# Side-chain changes in a nanobody against a bacterial addiction module toxin

The target is a bacterial addiction module toxin, or possibly one domain of it. The binder is a nanobody of 126 residues.

Target sequence: MWEVLESRLCKRQLKRAPKEVVKQYEAWKEVVQASGPRALRLIPGYRDHALKGEWKGARSSYLTKKWRVLYVVEGDRFEVLVLEVNPHDY

Starting nanobody: EVQLVESGGGLVQPGGSLRLSCAASGRTSSINAMAWYRQAPGKGRELVAGIRNPRNIKYADSVKGRFTISRDNAKNTLYLQMNSLRPEDTAVYYCAASEFRGSGVWIFIEKLIDYWGQGTLVTVSS

The predicted pose of the binder on its target:
């Protein structure tokens, strides 16, 4: 069973996020917990993808058109570490 | 809450050495990783070195081979041994700690730091 661990930063960001973003985030967490992070790639709406450059090793999923989850997978421990939940900055 | 207090800063000539210490107090069992950052006048704050355990250490390229980070968990103290100091090492050095339980290099990302010390000034000048 996969666990989702949240940074203090992402917890603060979720407190300020719109209610619909929080609802989508909870659904996202349920997918990870039930089916693991690889299942996120099977859901087209998340547009789940690996990040590059200085964020290499991290991944991103969209929760809405504007908001995304940045996370890393610790596969050896069956843990997903959520770094940020933030609006997409330009 | 965790409190971090740095010491050991001062004035030193180029080529000299200093040892910085950072004493952690409070809920220190919640700390996963610790780091030293520095900020030179007019510049942003940058990572100098970070440590989770002896097998998980990161150094900035500019200090590799000259600086050594270490951590004494029994004393809840973080150290930075700085050798072969240069004028460009002049900065305020900050102790930092994170409770985030990751093991990757992102544990040293500034945004993920939970606690900061007040800073200690290091001046390298003739």
């Amino acid at each position: 069973m996969w666990e989702v661990l949240e940074s203090r930063l992402c917890k603060r960001q979720l407190k300020r996020a719109p209610k619909e973003v929080v609802k989508q985030y909870e659904a996202w967490k349920e997918v990870v917990q039930a089916s693991g992070p690889r299942a996120l790639r099977l859901i087209p709406g998340y547009r789940d993808h690996a990040l590059k450059g200085e964020w290499k090793g991290a991944r991103s999923s969209y929760l809405t058109k504007k908001w995304r989850v940045l996370y890393v997978v610790e596969g050896d421990r069956f843990e997903v570490l959520v770094l940020e939940v933030n609006p997409h900055d330009y | 809450e965790v409190q971090l207090v740095e010491s050991g800063g001062g004035l030193v000539q180029p080529g000299g050495s200093l040892r910085l210490s950072c004493a952690a107090s409070g809920r220190t069992s919640s700390i996963n990783a610790m780091a030293w950052y520095r900020q030179a006048p007019g510049k942003g704050r940058e990572l100098v070195a970070g440590i989770r355990n002896p097998r998980n250490i990161k150094y900035a390229d500019s200090v590799k081979g000259r600086f050594t980070i270490s951590r004494d968990n029994a004393k809840n103290t973080l150290y930075l041994q700085m050798n072969s100091l240069r004028p460009e090492d002049t900065a305020v050095y900050y102790c930092a700690a994170s409770e985030f339980r990751g093991s990757g290099v992102w544990i040293f990302i500034e945004k993920l730091i939970d606690y900061w010390g007040q800073g200690t000034l290091v001046t390298v000048s003739s």

The site on the target combines a hydrophobic patch (Leu9, Trp55, Val72, Leu81, Leu83) with basic residues such as Arg8 and Arg77 and acidic ones such as Glu54, Glu79 and Glu84. The nanobody meets it mainly through its CDR3 loop, where every change below lies. Numbering is sequential along each chain and follows no antibody scheme.

All structures and outcomes here are predictions, with no measured affinities behind them. Each round is compared with the parent, the best design up to that point.

## Round 1: Glu99Asp

The Glu99Asp variant is expected to be a stronger binder and becomes the parent. Aspartate is one methylene shorter but keeps the salt bridge to target Arg8. Elsewhere, binder Leu112 settles against target Trp55, and binder Arg52 no longer lies near the like charge of target Arg77. The shorter link may let the nanobody sit more favorably.

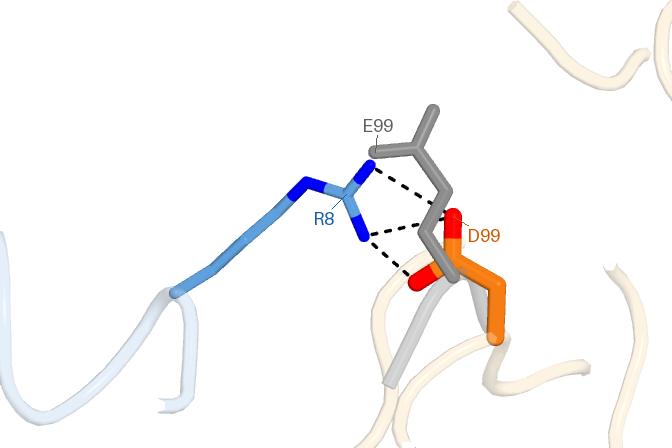
Glu99Asp beside target Arg8, with the old side chain in gray, the new one in orange and the target in blue. Each close-up shows one of several predicted models, with close polar atoms joined by dashes; the discussion ignores those that don't recur across predictions.

## Round 2: Leu112Asn

Leu112Asn is predicted to be strongly deleterious. The leucine nestles against target Leu9, Trp55 and Leu83, whereas the variant cannot be placed reliably on the target. A polar amide is probably a poor match for these largely nonpolar neighbors.

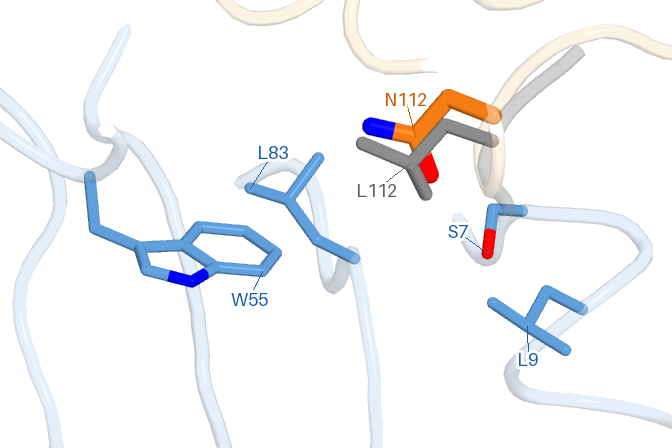
Leu112Asn with target Ser7, Leu9, Trp55 and Leu83.

## Round 3: Lys111His

Lys111His underperforms badly in silico. Lysine lays its chain along target Leu9 and Trp55 and forms a salt bridge with Glu84. With histidine, the binding geometry becomes uncertain. Being shorter and mostly uncharged, histidine is unlikely to sustain that ion pair.

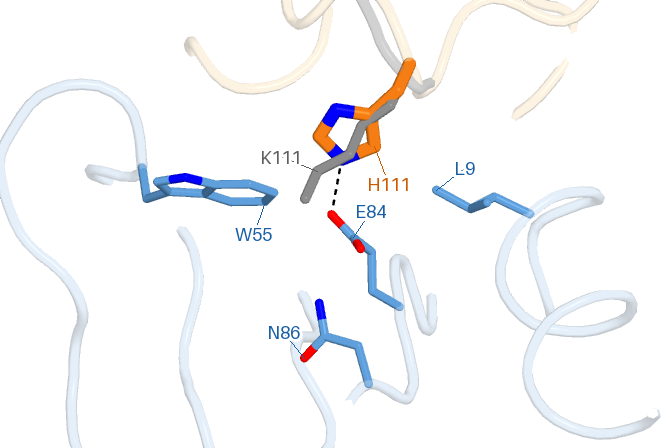
Lys111His with target Leu9, Trp55, Glu84 and Asn86.

## Round 4: Val105Asp

Val105Asp is superior by the score and is carried forward. Valine rests against target Lys56, while aspartate only grazes target Glu54. These contacts do not explain the gain, since no new salt bridge appears.

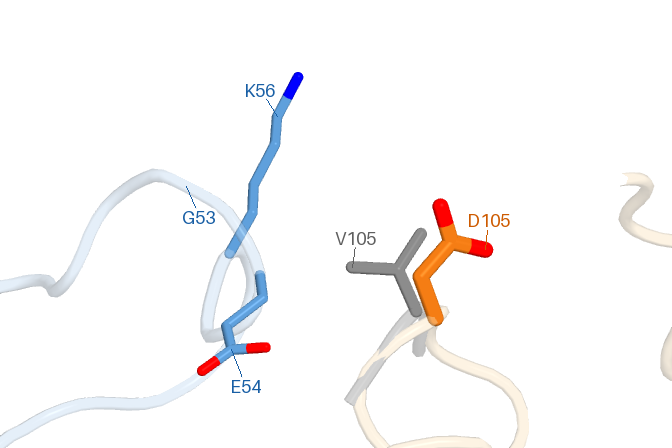
Val105Asp near target Gly53, Glu54 and Lys56.

## Round 5: Arg101Asn/Asp114Gly

Arg101Asn/Asp114Gly is expected to give a much weaker binder. In the parent, Arg101 lies against target Leu5, Arg77 and Leu81 and pairs with Glu79, while binder Asp114 pairs with target Arg8. The variant yields no dependable complex. Removing both charges is a plausible cause, but neither change can be blamed alone.

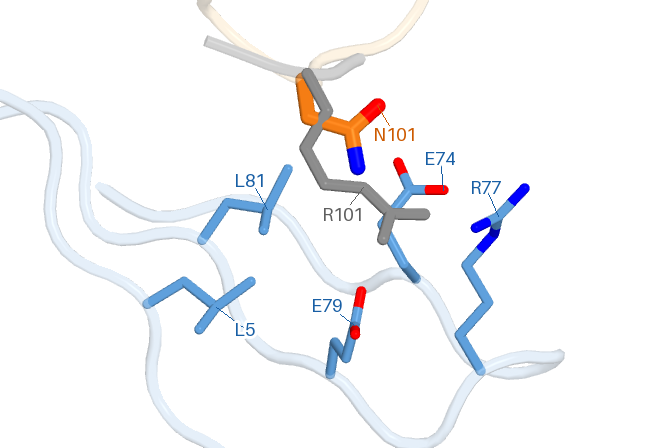
Arg101Asn, overlaid on the parent's pose, with target Leu5, Arg77, Glu79 and Leu81.

## Round 6: Ile109Pro

By the score, Ile109Pro is far inferior. Isoleucine leans on Glu54 and Trp55 in a target loop, and with proline no convincing arrangement emerges. Proline offers less packing surface and restricts the backbone, and either could matter.

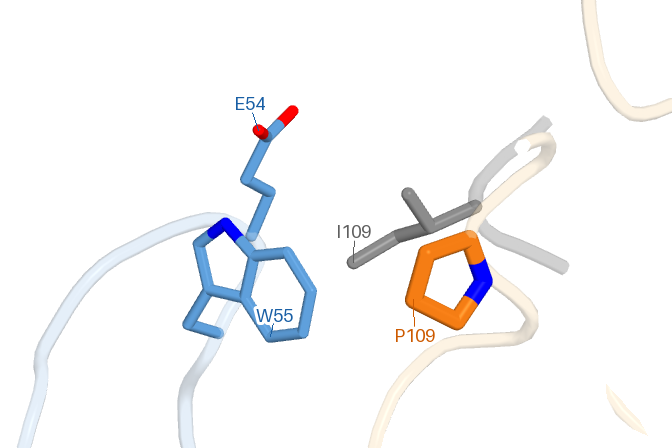
Ile109Pro beside target Glu54 and Trp55.

## Round 7: Phe100Arg/Lys111Phe

Phe100Arg/Lys111Phe underperforms the parent by a wide margin in silico. Binder Phe100 covers target Glu6, Ser7, Leu81 and Leu83, and binder Lys111 pairs with target Glu84. The variant's placement is unresolved. It brings a charge to a hydrophobic contact and removes one from a salt bridge, so both changes are suspect.

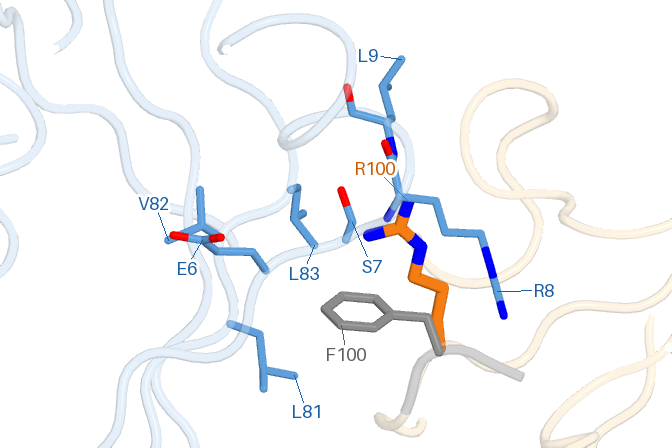
Phe100Arg, overlaid on the parent's pose, with target Glu6, Ser7, Leu81 and Leu83.

## Round 8: Arg101Tyr

Arg101Tyr is predicted to be deleterious. Tyrosine preserves the packing against target Leu5, Arg77 and Leu81 and removes the positive charge beside Arg77, but the salt bridge to Glu79 becomes a hydrogen bond. Binder Ser103 also gains hydrogen bonding to target Glu74. The lost ion pair may outweigh these apparent gains in this parent.

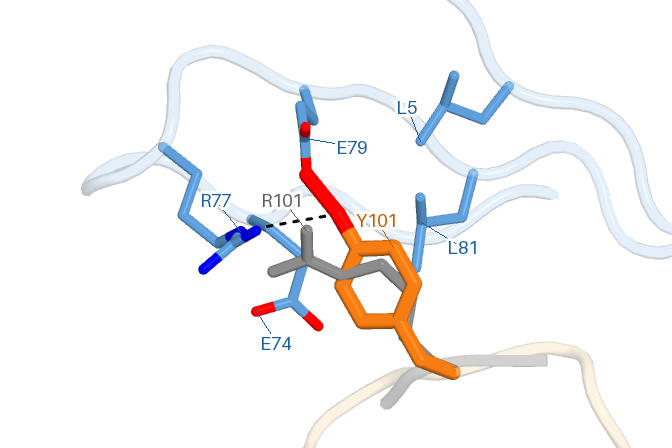
Arg101Tyr with target Leu5, Glu74, Arg77, Glu79 and Leu81.

## Round 9: Phe100Leu/Arg101Glu/Tyr115Phe

Phe100Leu/Arg101Glu/Tyr115Phe outperforms the parent in silico, and all three changes are kept. Leu100 still touches target Ser7 and Leu81 but gives up Glu6 and Leu83. Glu101 switches partners, pairing with target Arg77 while sitting near the like charge of Glu79.

Phe115, lacking a hydroxyl, loses the hydrogen bond to target Arg8, and binder Trp106 gains contact with target Trp55. The benefit cannot be assigned to any one change.

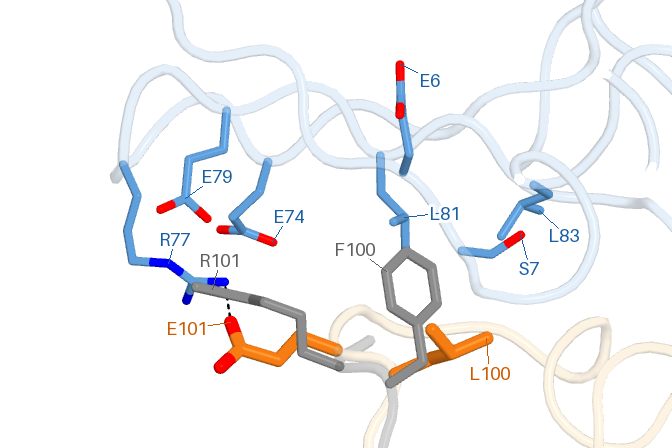
Phe100Leu and Arg101Glu with target Ser7, Arg77, Glu79 and Leu81.

## Round 10: Ile109His/Lys111Tyr

A much weaker binder is expected from Ile109His/Lys111Tyr. Rings replace both the isoleucine that meets target Glu54 and Trp55 and the lysine that pairs with target Glu84, and no trustworthy binding mode remains. This agrees with rounds 3 and 6, where each position is sensitive on its own.

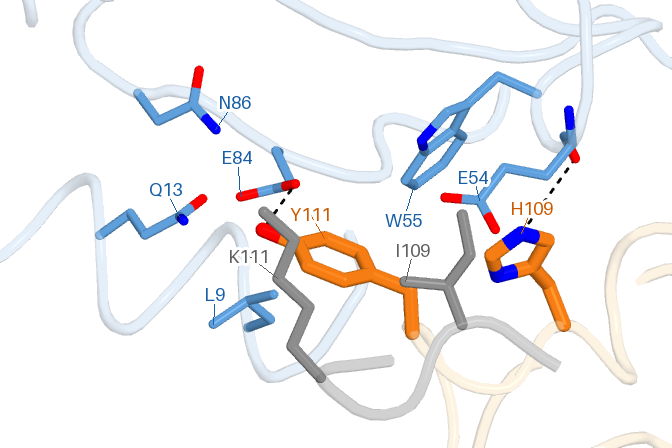
Ile109His and Lys111Tyr with target Leu9, Glu54, Trp55 and Glu84.

## Round 11: Trp106His/Leu112Tyr

Trp106His/Leu112Tyr is far inferior by the score. Binder Trp106 contacts target Trp55, Val72 and Leu83, while binder Leu112 contacts target Leu9, Trp55 and Leu83. The variant has no well-defined position on the toxin. Histidine may cover too little of the patch and tyrosine may crowd it, though their effects cannot be separated.

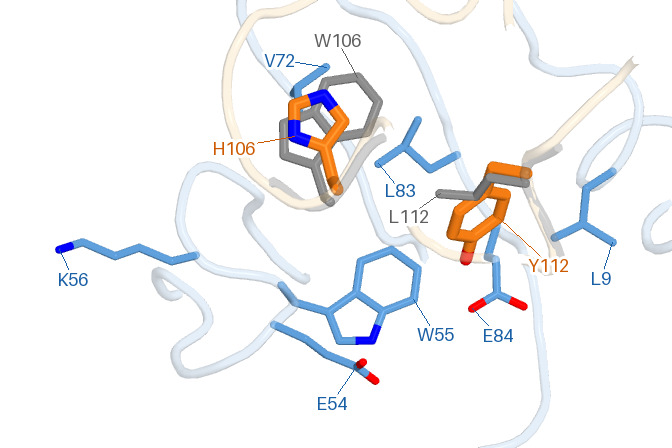
Trp106His and Leu112Tyr, overlaid on the parent's pose, with target Leu9, Trp55, Val72 and Leu83.

## Round 12: Trp106Tyr/Lys111Asp

Together, Trp106Tyr/Lys111Asp are predicted to be highly deleterious. Tyr106 retains the contacts with target Trp55, Val72 and Leu83. Asp111, however, loses lysine's packing and its salt bridge to target Glu84, and merely brushes Leu9 and Arg12. Binder Leu100 also slips off target Leu81. The contacts point to the charge reversal, although the tyrosine may contribute.

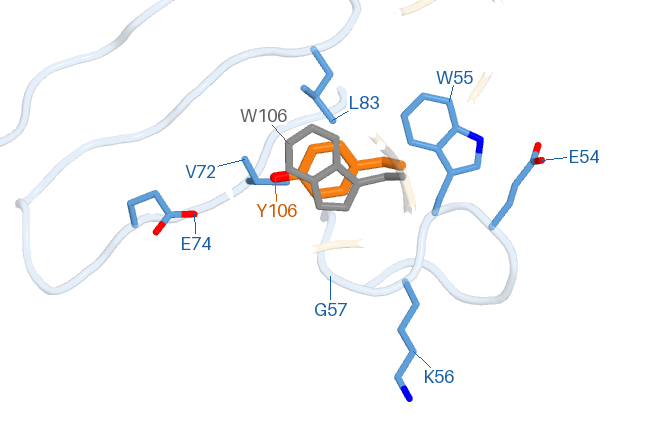
Trp106Tyr with target Trp55, Val72 and Leu83.

## Round 13: Phe115Val

Phe115Val sharply underperforms in silico. Phenylalanine makes only glancing contact with target Arg8, and valine has no persistent partner on the target, so the contacts do not account for so large a drop. One possibility is that an aromatic ring here supports the shape of CDR3.

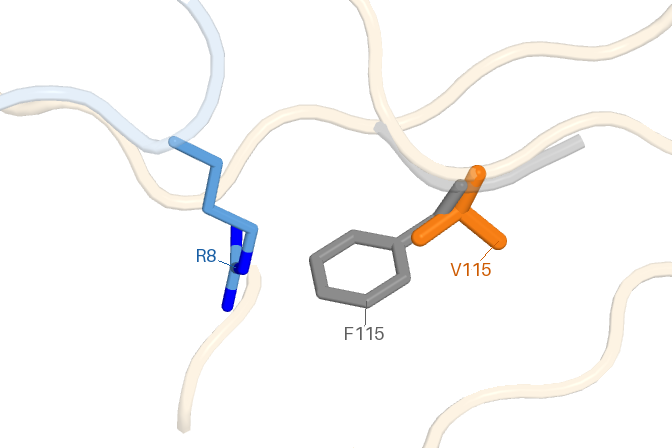
Phe115Val near target Arg8.

## Round 14: Leu112Ile

With Leu112Ile, the nanobody is expected to be a far weaker binder. Leucine's fit against target Leu9, Trp55 and Leu83 gives way to an uncertain complex. Isoleucine is just as large and similarly hydrophobic, but branches closer to the backbone. Taken with round 2, this suggests that the position needs leucine's shape as well as its nonpolar character.

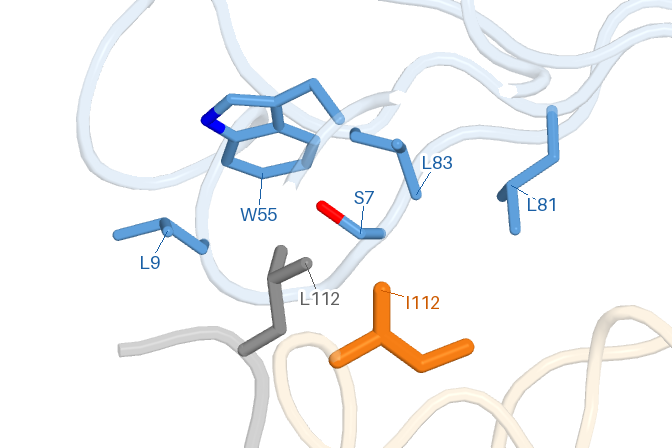
Leu112Ile with target Leu9, Trp55, Leu81 and Leu83.

## Round 15: Asp99Glu/Ile109Asn

Asp99Glu/Ile109Asn is greatly inferior by the score. Glu99 keeps the salt bridge to target Arg8, and Asn109 holds on to target Trp55 but not Glu54. Binder Lys111 loses its packing against target Glu84.

Binder Trp106 gains target Leu81, and binder Glu101 is no longer close to target Glu79, yet these shifts do not compensate. Both changes may cost something, since one undoes round 1 and the other makes a packing residue polar.

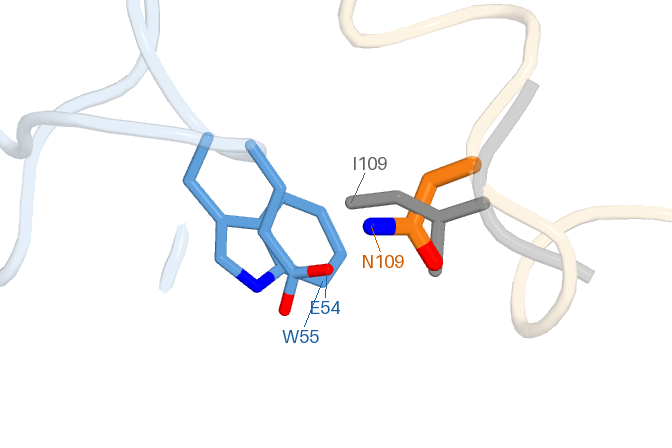
Ile109Asn beside target Glu54 and Trp55.

## Round 16: Gly102Leu

The prediction for Gly102Leu is strongly deleterious. Glycine scarcely reaches target Glu74, and the leucine variant finds no reliable fit. There may be no room for a bulky side chain, or the loop may need backbone angles that favor glycine.

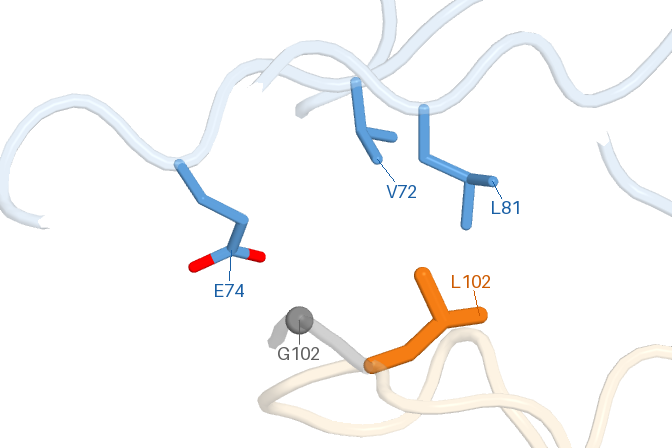
Gly102Leu with target Val72, Glu74 and Leu81.

## Round 17: Glu101Arg/Lys111Arg

Glu101Arg/Lys111Arg is predicted to be beneficial, and both changes are kept. Arg101 regains the salt bridge to target Glu79, along with the nearby like charge of Arg77. Arg111 maintains the packing against target Leu9 and the salt bridge to Glu84, but leaves Trp55. Unlike the earlier replacements for Lys111, it conserves a long, positive side chain. Which change supplies the gain is unresolved.

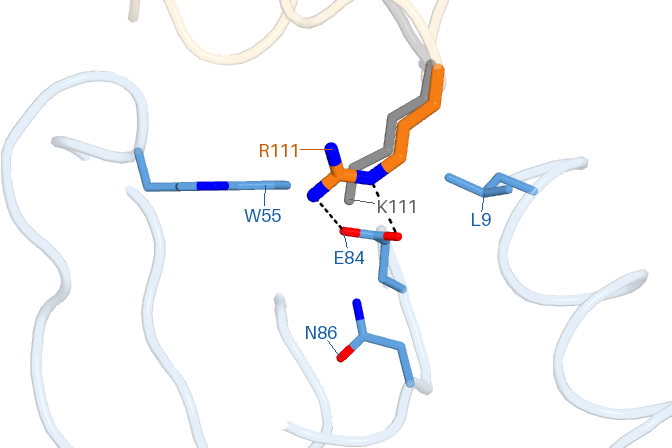
Lys111Arg with target Leu9, Trp55, Glu84 and Asn86.

## The resulting design

The round 17 variant is the best overall and is expected to be a much stronger binder than the starting nanobody.

Final sequence: EVQLVESGGGLVQPGGSLRLSCAASGRTSSINAMAWYRQAPGKGRELVAGIRNPRNIKYADSVKGRFTISRDNAKNTLYLQMNSLRPEDTAVYYCAASDLRGSGDWIFIERLIDFWGQGTLVTVSS

It carries Glu99Asp/Phe100Leu/Val105Asp/Lys111Arg/Tyr115Phe, with position 101 back at arginine. Its interface is predicted with confidence and also includes a salt bridge from framework Glu1 to target Arg8, and a hydrogen bond between the backbones of binder Trp106 and target Glu54.

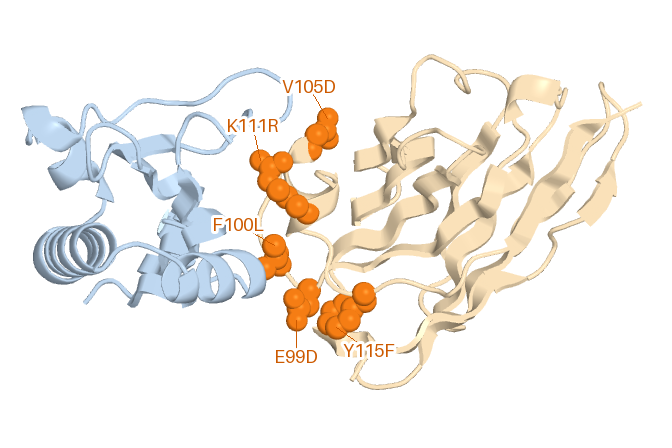
The whole final complex, with the target in pale blue, the binder in pale orange and side chains that differ from the start as orange spheres.

## What this target wants from a binder

The predictions favor a CDR3 that covers the hydrophobic patch with well-fitted side chains. Binder Trp106, Ile109 and Leu112 gather around target Trp55, and leucine or phenylalanine at position 100 lies against target Leu81. Position 112 appears especially strict about leucine, while the case for Trp106 rests on its contacts and on paired changes.

They also favor complementary charges: binder Asp99 and Asp114 facing target Arg8, and arginine or lysine at 111 reaching target Glu84. Position 101 accommodates either sign, with arginine pairing to target Glu79 or glutamate to target Arg77. Glycine at 102, aspartate at 105 and an aromatic ring at 115 are preferred despite little direct contact.

The changes to avoid, by these predictions, are removing the positive charge at 111, placing proline or polar residues at 109, altering the polarity or branching of Leu112, adding bulk at 102 and trading the ring at 115 for valine.